Nanobody variants against a Flavobacteriales antibiotic biosynthesis monooxygenase

Target sequence: MLDALIVRVVRLTFSPDKVAAFDALYGRFESRIQAQPGCRMVRAMKVSDHPCQRATLSFWETQEDLDTYRKSALFAEVWPAAKALFAAPPEAQSYELNGDVPGAIFGA

Starting nanobody, numbered sequentially along the chain: QVQLVESGGSLVQPGGSLRLSCAASGRSFSDYDMGWFRQAPGKEREFVAAISSFRGTTNYADSAKGRFTLSRDNTKNTVYLQMNSLKPDDTAVYYCAADLEGFSNRRSSDYDYWGQGTQVTVSS

In silico complex, binder last:
Amino acid sequence: MLDALIVRVVRLTFSPDKVAAFDALYGRFESRIQAQPGCRMVRAMKVSDHPCQRATLSFWETQEDLDTYRKSALFAEVWPAAKALFAAPPEAQSYELNGDVPGAIFGA
Amino acid sequence: QVQLVESGGSLVQPGGSLRLSCAASGRSFSDYDMGWFRQAPGKEREFVAAISSFRGTTNYADSAKGRFTLSRDNTKNTVYLQMNSLKPDDTAVYYCAADLEGFSNRRSSDYDYWGQGTQVTVSS
Repeated sequence: MLDALIVRVVRLTFSPDKVAAFDALYGRFESRIQAQPGCRMVRAMKVSDHPCQRATLSFWETQEDLDTYRKSALFAEVWPAAKALFAAPPEAQSYELNGDVPGAIFGA
Repeated sequence: QVQLVESGGSLVQPGGSLRLSCAASGRSFSDYDMGWFRQAPGKEREFVAAISSFRGTTNYADSAKGRFTLSRDNTKNTVYLQMNSLKPDDTAVYYCAADLEGFSNRRSSDYDYWGQGTQVTVSS
């Protein structure tokens, strides 16, 4: 049996004067994160009614692919830069997707 | 990569004190959450204490609360575990660990980098 896709949600909180800096930082790194082995998609999201909060949503072919990204030089560059902007501790959760996701979602 | 080296483990009598150190080499020590775990013979590795890179918040296992104090010195790239009121049940190999992400600090699987360990023995 193939392993389930891994969905990772990271939730981030910023002070009002730092949230635009995060948006710019994420914009500089998104395509490089998307290019990581096993990454099917990565997106930043605004949190409804919470203008100083962001989340990232990413899909990974395997847990090993996500773990490899977390140990990569790219992650070691982007994550500390993001952490310097946080107003609260980050939160993250990984999920094993129940069933496959139609390719049209990733190709949109 | 970050490399971790523990030191300070020794033989100590019950009720005694001991200070463990974990020296880090590699880049950006201040960006890492740091933790201590221990493993006694015949037992699974268990969480002892962690200190966050975000504002230095500490978290202790119930067995360590009130007796152990974790601190970090970013100028020396070192974390310290001060252990007081030691008991025979504290006998174990103590491991230092580091995690760049900093989300959950209590599970060993959350830590990517590990030292070789230092032996603490509490015996009369």

All structures here are computed rather than measured, so read every effect on binding as a prediction.

1. Q: Does E101R help or harm the starting binder's predicted binding? A: It harms it. Glu101, in the binder's CDR3, forms salt bridges with target Arg8 and Arg70, rests against Arg70 and Phe75, and hydrogen-bonds through its backbone to Trp79. With arginine there, no reliable binding arrangement emerges. A positive charge facing the target's arginines probably replaces attraction with repulsion. The starting design remains the template, meaning the best design so far.

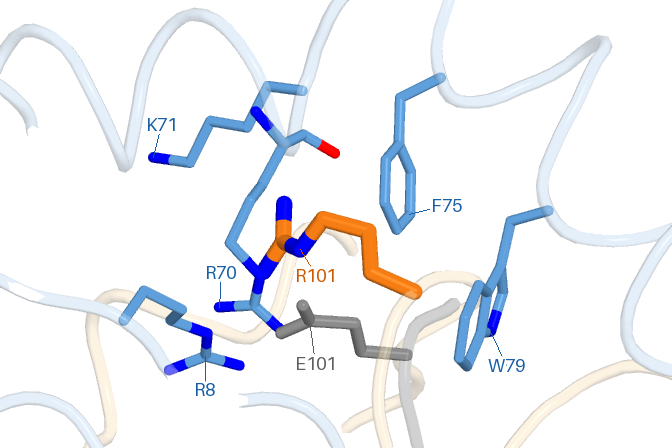
E101R with target Arg8, Arg70, Phe75 and Trp79; in close-ups the old side chain is gray, the new one orange and target residues blue. In every panel, a dashed line is a polar contact in that particular model; the discussion ignores those that don't recur across predictions.

2. Q: Does F54K+F103H+Y113F push predicted affinity up or down? A: Down. In the template, CDR2's Phe54 lies along the target loop from Phe86 to Pro89. In CDR3, Phe103 touches target Arg8, Val10, Trp79, Pro90, Glu91 and Ala92, while Tyr113 grazes Lys71. The variant cannot be placed with confidence. Lysine may suit the nonpolar loop poorly, but the three swaps cannot be judged separately, and none is kept.

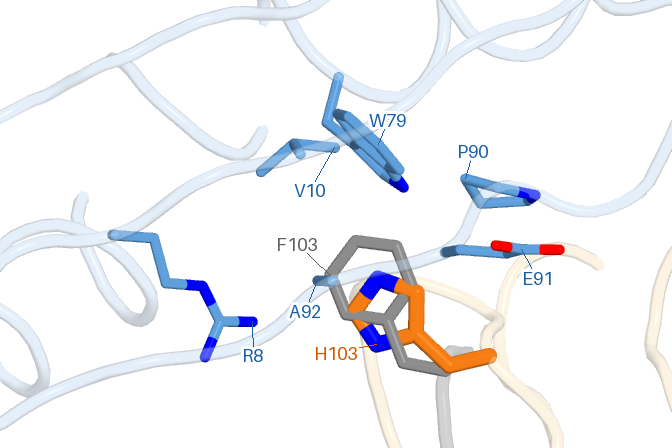
F103H with target Arg8, Val10, Trp79 and Pro90 through Ala92.

3. Q: Quick check on F103V: a predicted gain, loss or wash? A: A large gain. The smaller valine keeps contact with target Pro90, Glu91 and Ala92 but gives up Arg8, Val10 and Trp79. Elsewhere, binder Arg107 gains hydrogen bonds to target Gln93 and the Ala92 backbone, and binder Tyr113 settles against Lys71. One reading is that the phenyl ring is too bulky beside the target's strands, and removing it lets CDR3 seat better. This variant becomes the template.

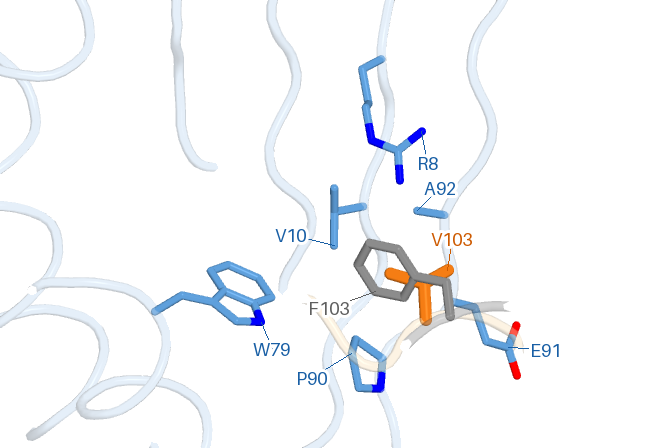
F103V with target Arg8, Val10, Trp79 and Pro90 through Ala92.

4. Q: Is D99G+E101Y+D110E expected to make the binder stick better? A: No, much worse. All three positions are in CDR3 and address target Arg70: Asp99 and Glu101 through salt bridges, Asp110 through a backbone hydrogen bond. Glu101 also pairs with Arg8. The variant has no dependable fit on the target. Removing two negative charges from beside this basic patch is a plausible cause, though no swap is isolated. The template stands.

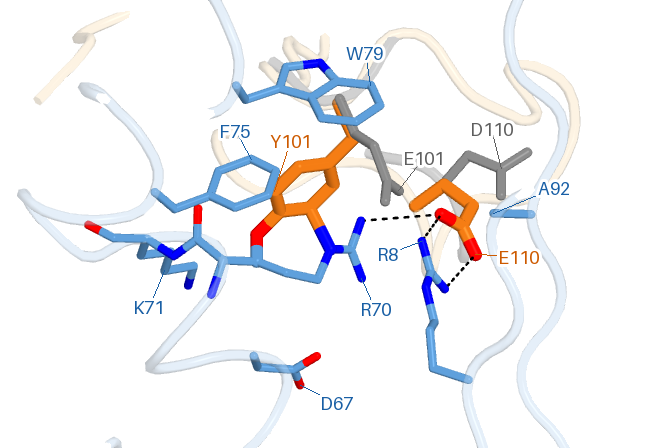
E101Y and D110E with target residues including Arg8, Arg70, Phe75 and Trp79.

5. Q: With S53Y, is predicted binding increased, decreased or unchanged? A: Increased. Ser53 in CDR2 hydrogen-bonds to target Lys83, whereas tyrosine lies against both Lys83 and Pro90. An aromatic face can cover a lysine's hydrocarbon stem and a proline ring. That apparently outweighs losing the hydrogen bond, along with the contacts of binder Asp31 with target Pro80 and binder Phe54 with target Phe86. Tyr53 joins the template.

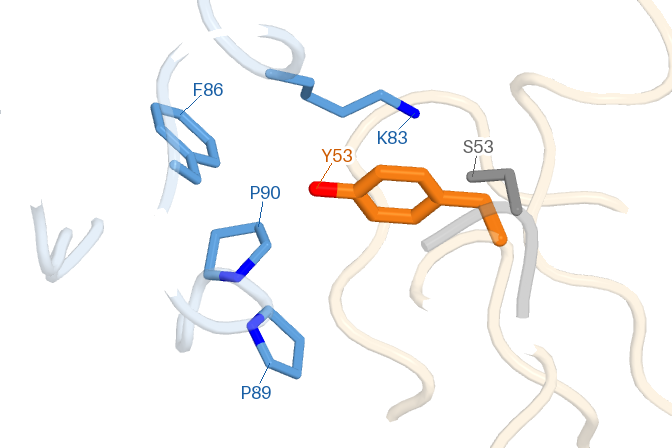
S53Y with target Lys83, Phe86, Pro89 and Pro90.

6. Q: After L100F, does predicted binding go down? A: Yes, it does. CDR3's Leu100 sits against Phe75 and Ala76 on a helical part of the target. Phenylalanine keeps Phe75 and the backbone hydrogen bond to Lys83, but trades Ala76 for Trp79 and Pro80. Both side chains are hydrophobic, so shape is the likelier issue: a rigid, flat ring may fit this surface less well. Leu100 stays.

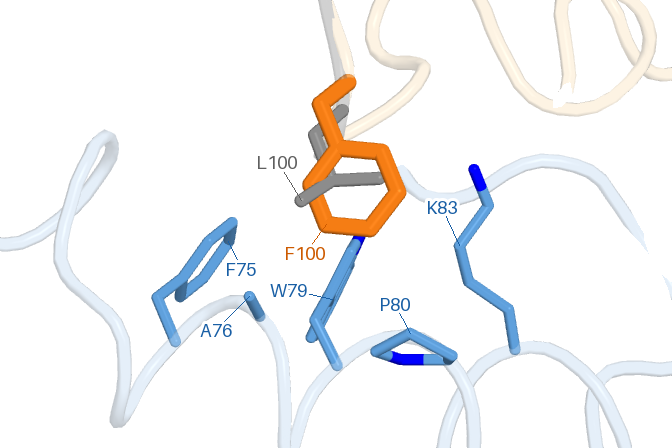
L100F with target Phe75, Ala76, Trp79, Pro80 and Lys83.

7. Q: Does Y53A+E101F+D110N help or harm modelled binding? A: It harms it greatly. The swaps remove the ring covering target Lys83 and Pro90, the Glu101 charge that pairs with Arg8 and Arg70, and the Asp110 charge that, in this template, also pairs with Arg8. The modelled complex becomes too uncertain to read new contacts from. Any of these losses could contribute, and the template is unchanged.

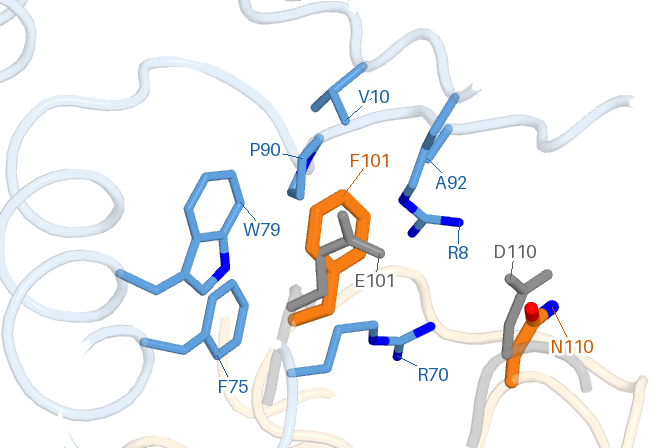
E101F and D110N with target residues including Arg8, Arg70, Phe75 and Trp79.

8. Q: Which way does F54L+R107Q+Y113Q move predicted affinity? A: Far down. Leu54 still touches target Ala88 and Pro89 but no longer Ala87. Gln107 loses the arginine's hydrogen bond to the Ala92 backbone, and Gln113 loses the tyrosine's light touch on Arg70 and Lys71. Binder Tyr53 also leaves Pro90. Binder Arg55 gains a hydrogen bond to the Ala87 backbone, and binder Asp112 moves away from the like-charged Asp67, but these benefits seem too small to offset the scattered losses. The swaps are dropped.

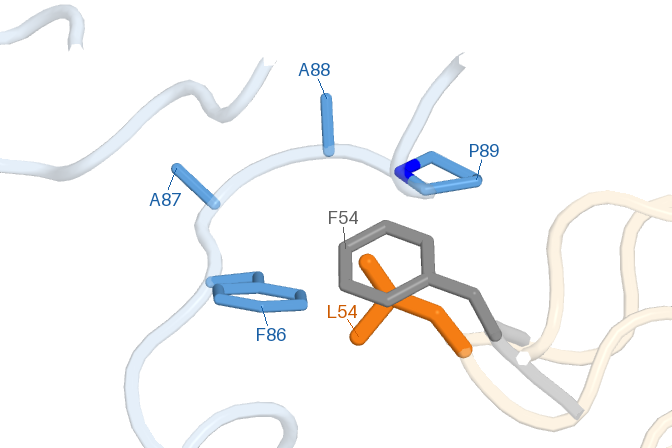
F54L with target Phe86, Ala87, Ala88 and Pro89.

9. Q: Is F54Y+D99N+V103G a gain, a loss or a wash in the prediction? A: A gain. Tyr54 keeps the ring's contacts with target Ala87, Ala88 and Pro89 and adds a hydrogen bond to the Ala87 backbone. Asn99 gives up the salt bridge and only skims Arg70. Gly103 just brushes Pro89 and Pro90, where valine lay against Pro90 through Ala92. The new hydrogen bond or a more flexible CDR3 could explain the result, but no single swap can be credited. All three enter the template.

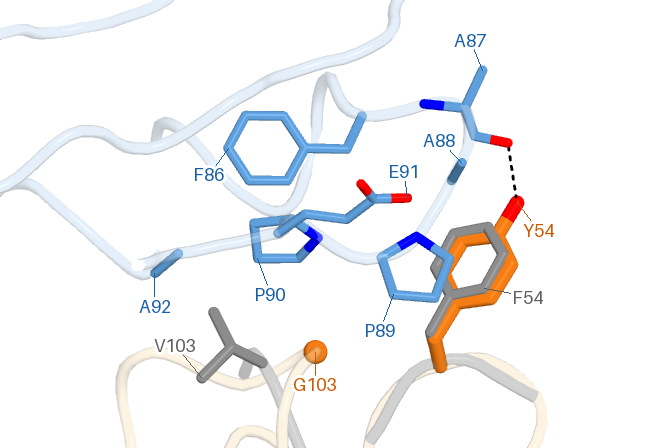
F54Y and V103G with target Phe86 through Ala92.

10. Q: Should L100I+E101L+D112E make the binder hold on better, going by the prediction? A: No, far worse, and the binder docks differently. Ile100 leaves target Phe75, Ala76 and Pro80 for Pro90 and Glu91, its backbone bonding to Arg8 and Arg70. Leu101, unable to form salt bridges, lies against Val10, Lys83, Phe86 and Pro90. Glu112 pairs with Lys83, where Asp112 paired with Arg70. The rearrangement suggests that CDR3 has lost its anchoring at the arginines and that the new contacts are poor substitutes. The template stays.

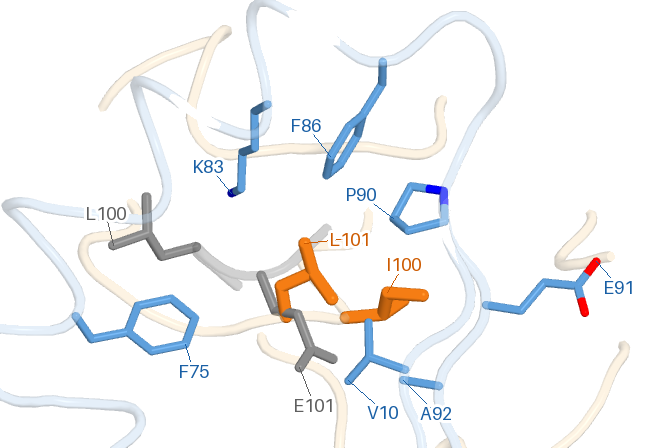
E101L and L100I with target residues including Val10, Phe75, Lys83, Phe86 and Pro90.

11. Q: How would you classify the predicted effect of E101N+G102Q+D112E: increased, decreased or unchanged binding? A: Sharply decreased. Asn101 is polar but lacks the charge to pair with target Arg8 and Arg70. Gln102 adds bulk where glycine passes close to Pro90, and Glu112 lengthens the acid that pairs with Arg70. No trustworthy docking results. The lost charge at 101 fits the earlier variants, though the other swaps may share responsibility. None is carried forward.

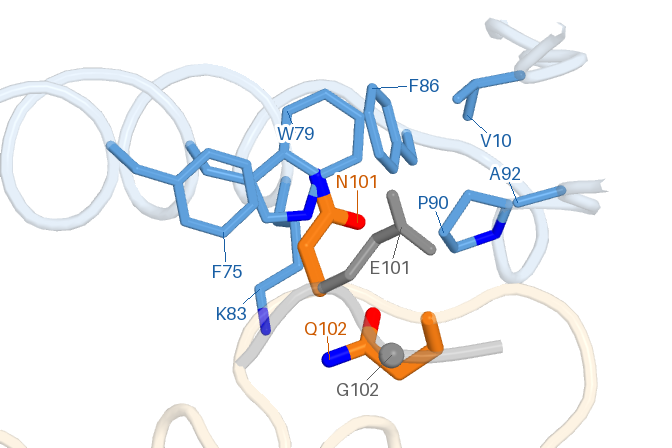
E101N and G102Q, laid onto the template's pose, with target residues including Phe75, Trp79, Lys83 and Pro90.

12. Q: Once S108P is made, does computed binding fall? A: No, it stays about level. Neither serine nor proline at this CDR3 position makes lasting contact with the target. Proline restricts the backbone, but the loop appears to tolerate that here. The template keeps Ser108.

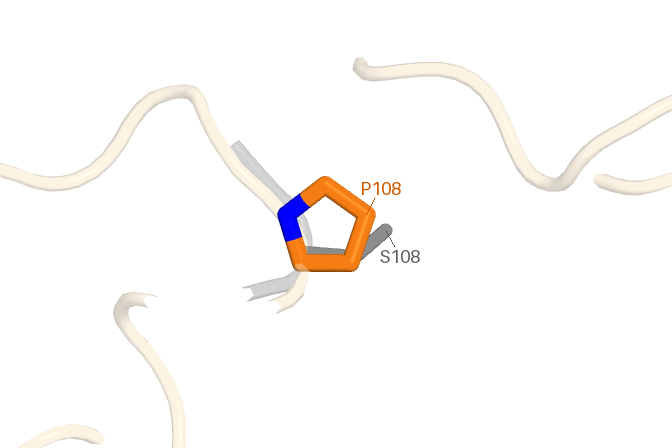
S108P, with no target residue near enough to be drawn.

13. Q: Is Y113R predicted to help or harm binding? A: To harm it badly. Like Tyr113, the arginine lies against target Lys71, and it even adds a hydrogen bond to that residue's backbone. However, binder Asp112 stops resting against Arg70, while also moving away from Asp67. A positive charge beside target Arg70 and Lys71 is probably unwelcome and may unsettle the neighboring aspartate. Tyr113 stays.

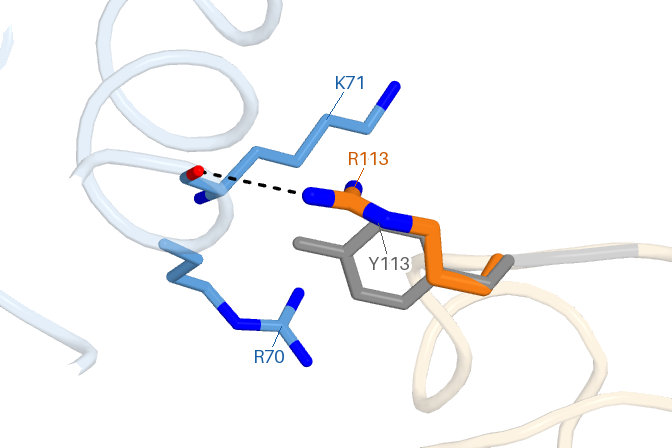
Y113R with target Arg70 and Lys71.

14. Q: Does Y53F send expected affinity up or down? A: Neither, it seems. Phenylalanine covers target Lys83 and Pro90 just as tyrosine does. This suggests that the earlier benefit of replacing the binder's Ser53 comes from the ring, with little owed to the hydroxyl. Tyr53 remains in the template.

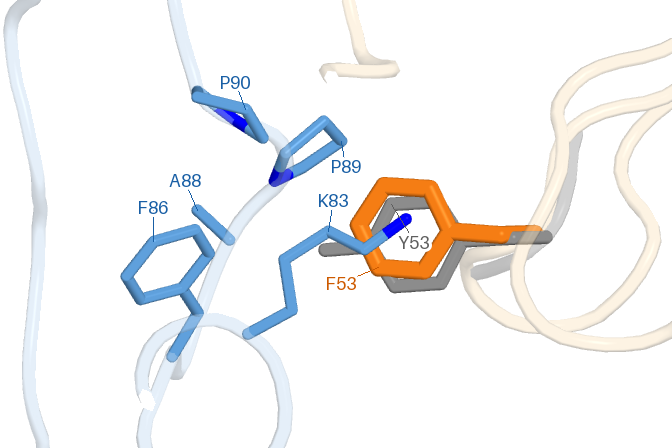
Y53F with target Lys83, Phe86, Ala88, Pro89 and Pro90.

15. Q: Gain, loss or wash: what is predicted for L100V? A: A large loss. Valine keeps the backbone hydrogen bond to target Lys83 but loses leucine's contacts with Phe75, Ala76 and Pro80. Binder Asp110 also loses its backbone hydrogen bond to Arg70, and Asp112 eases away from Arg70 and Asp67. Valine seems too short for this helical surface. Taken with L100F, this points to a need for leucine's particular reach and shape, and the template keeps it.

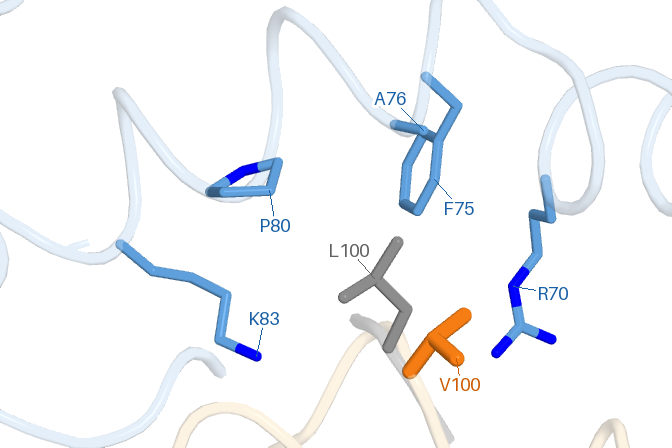
L100V with target Arg70, Phe75, Ala76, Pro80 and Lys83.

16. Q: Does D112Y make the modelled binder stick better? A: No, it makes predicted binding much worse. Tyrosine still lies against target Arg70 and Lys71 and removes the like-charge pairing with Asp67, but it offers Arg70 a hydrogen bond in place of a salt bridge. Binder Glu101 also stops resting against Arg70, and Asp110 loses its backbone bond to it. The attraction to Arg70 seems to be worth more than any repulsion from Asp67. Asp112 stays.

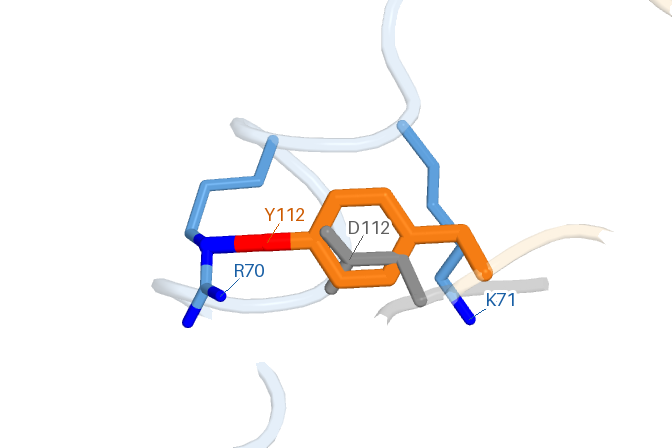
D112Y with target Arg70 and Lys71.

17. Q: Does E101I leave computed binding increased, decreased or unchanged? A: Greatly decreased. Isoleucine might suit target Phe75 and Trp79, which Glu101 touches, but it cannot form salt bridges with Arg8 and Arg70, and the binder finds no convincing position. Because this swap is made alone and adds no positive charge, it suggests that losing the glutamate is damaging in itself. The template is retained.

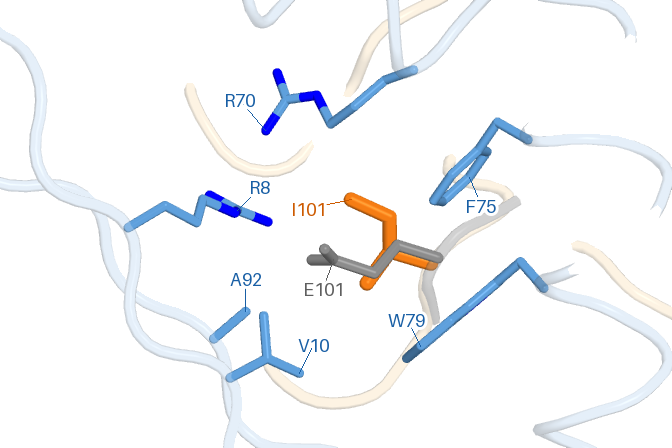
E101I with target Arg8, Val10, Arg70, Phe75, Trp79 and Ala92.

The best design overall is variant 9, which differs from the start by S53Y+F54Y+D99N+F103G. Its interface is confidently modelled, and its predicted binding is far better than that of the starting nanobody.

Final sequence: QVQLVESGGSLVQPGGSLRLSCAASGRSFSDYDMGWFRQAPGKEREFVAAISYYRGTTNYADSAKGRFTLSRDNTKNTVYLQMNSLKPDDTAVYYCAANLEGGSNRRSSDYDYWGQGTQVTVSS

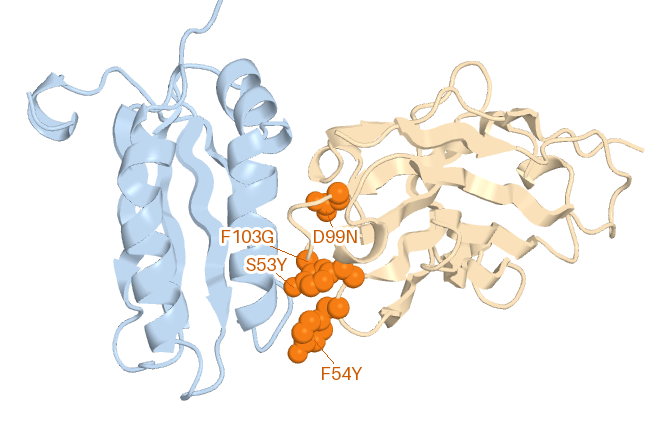
The whole final complex, with the target pale blue, the binder pale orange and side chains that differ from the start as orange spheres.

For this target, the predictions favor acidic side chains facing its basic patch: binder Glu101 pairing with target Arg8 and Arg70, and Asp112 with Arg70. Binder Asp99 can give way to asparagine, at least alongside the other swaps of variant 9. Leucine is preferred at 100, against target Phe75, Ala76 and Pro80, and tyrosine at 113, against Lys71. Backbone hydrogen bonds from binder Asp31 and Leu100 to target Lys83, Glu101 to Trp79, and Asp110 to Arg70 support these contacts.

In CDR2, the predictions favor aromatic rings: tyrosine or phenylalanine at 53 over target Lys83 and Pro90, and tyrosine at 54 along Ala87 through Pro89, though that last swap is never tested alone. Binder position 103 does better with a small residue. The changes to avoid are a positive charge at 101 or 113, loss of the acid at 101 or 112, phenylalanine or valine at 100, and a bulky ring at 103.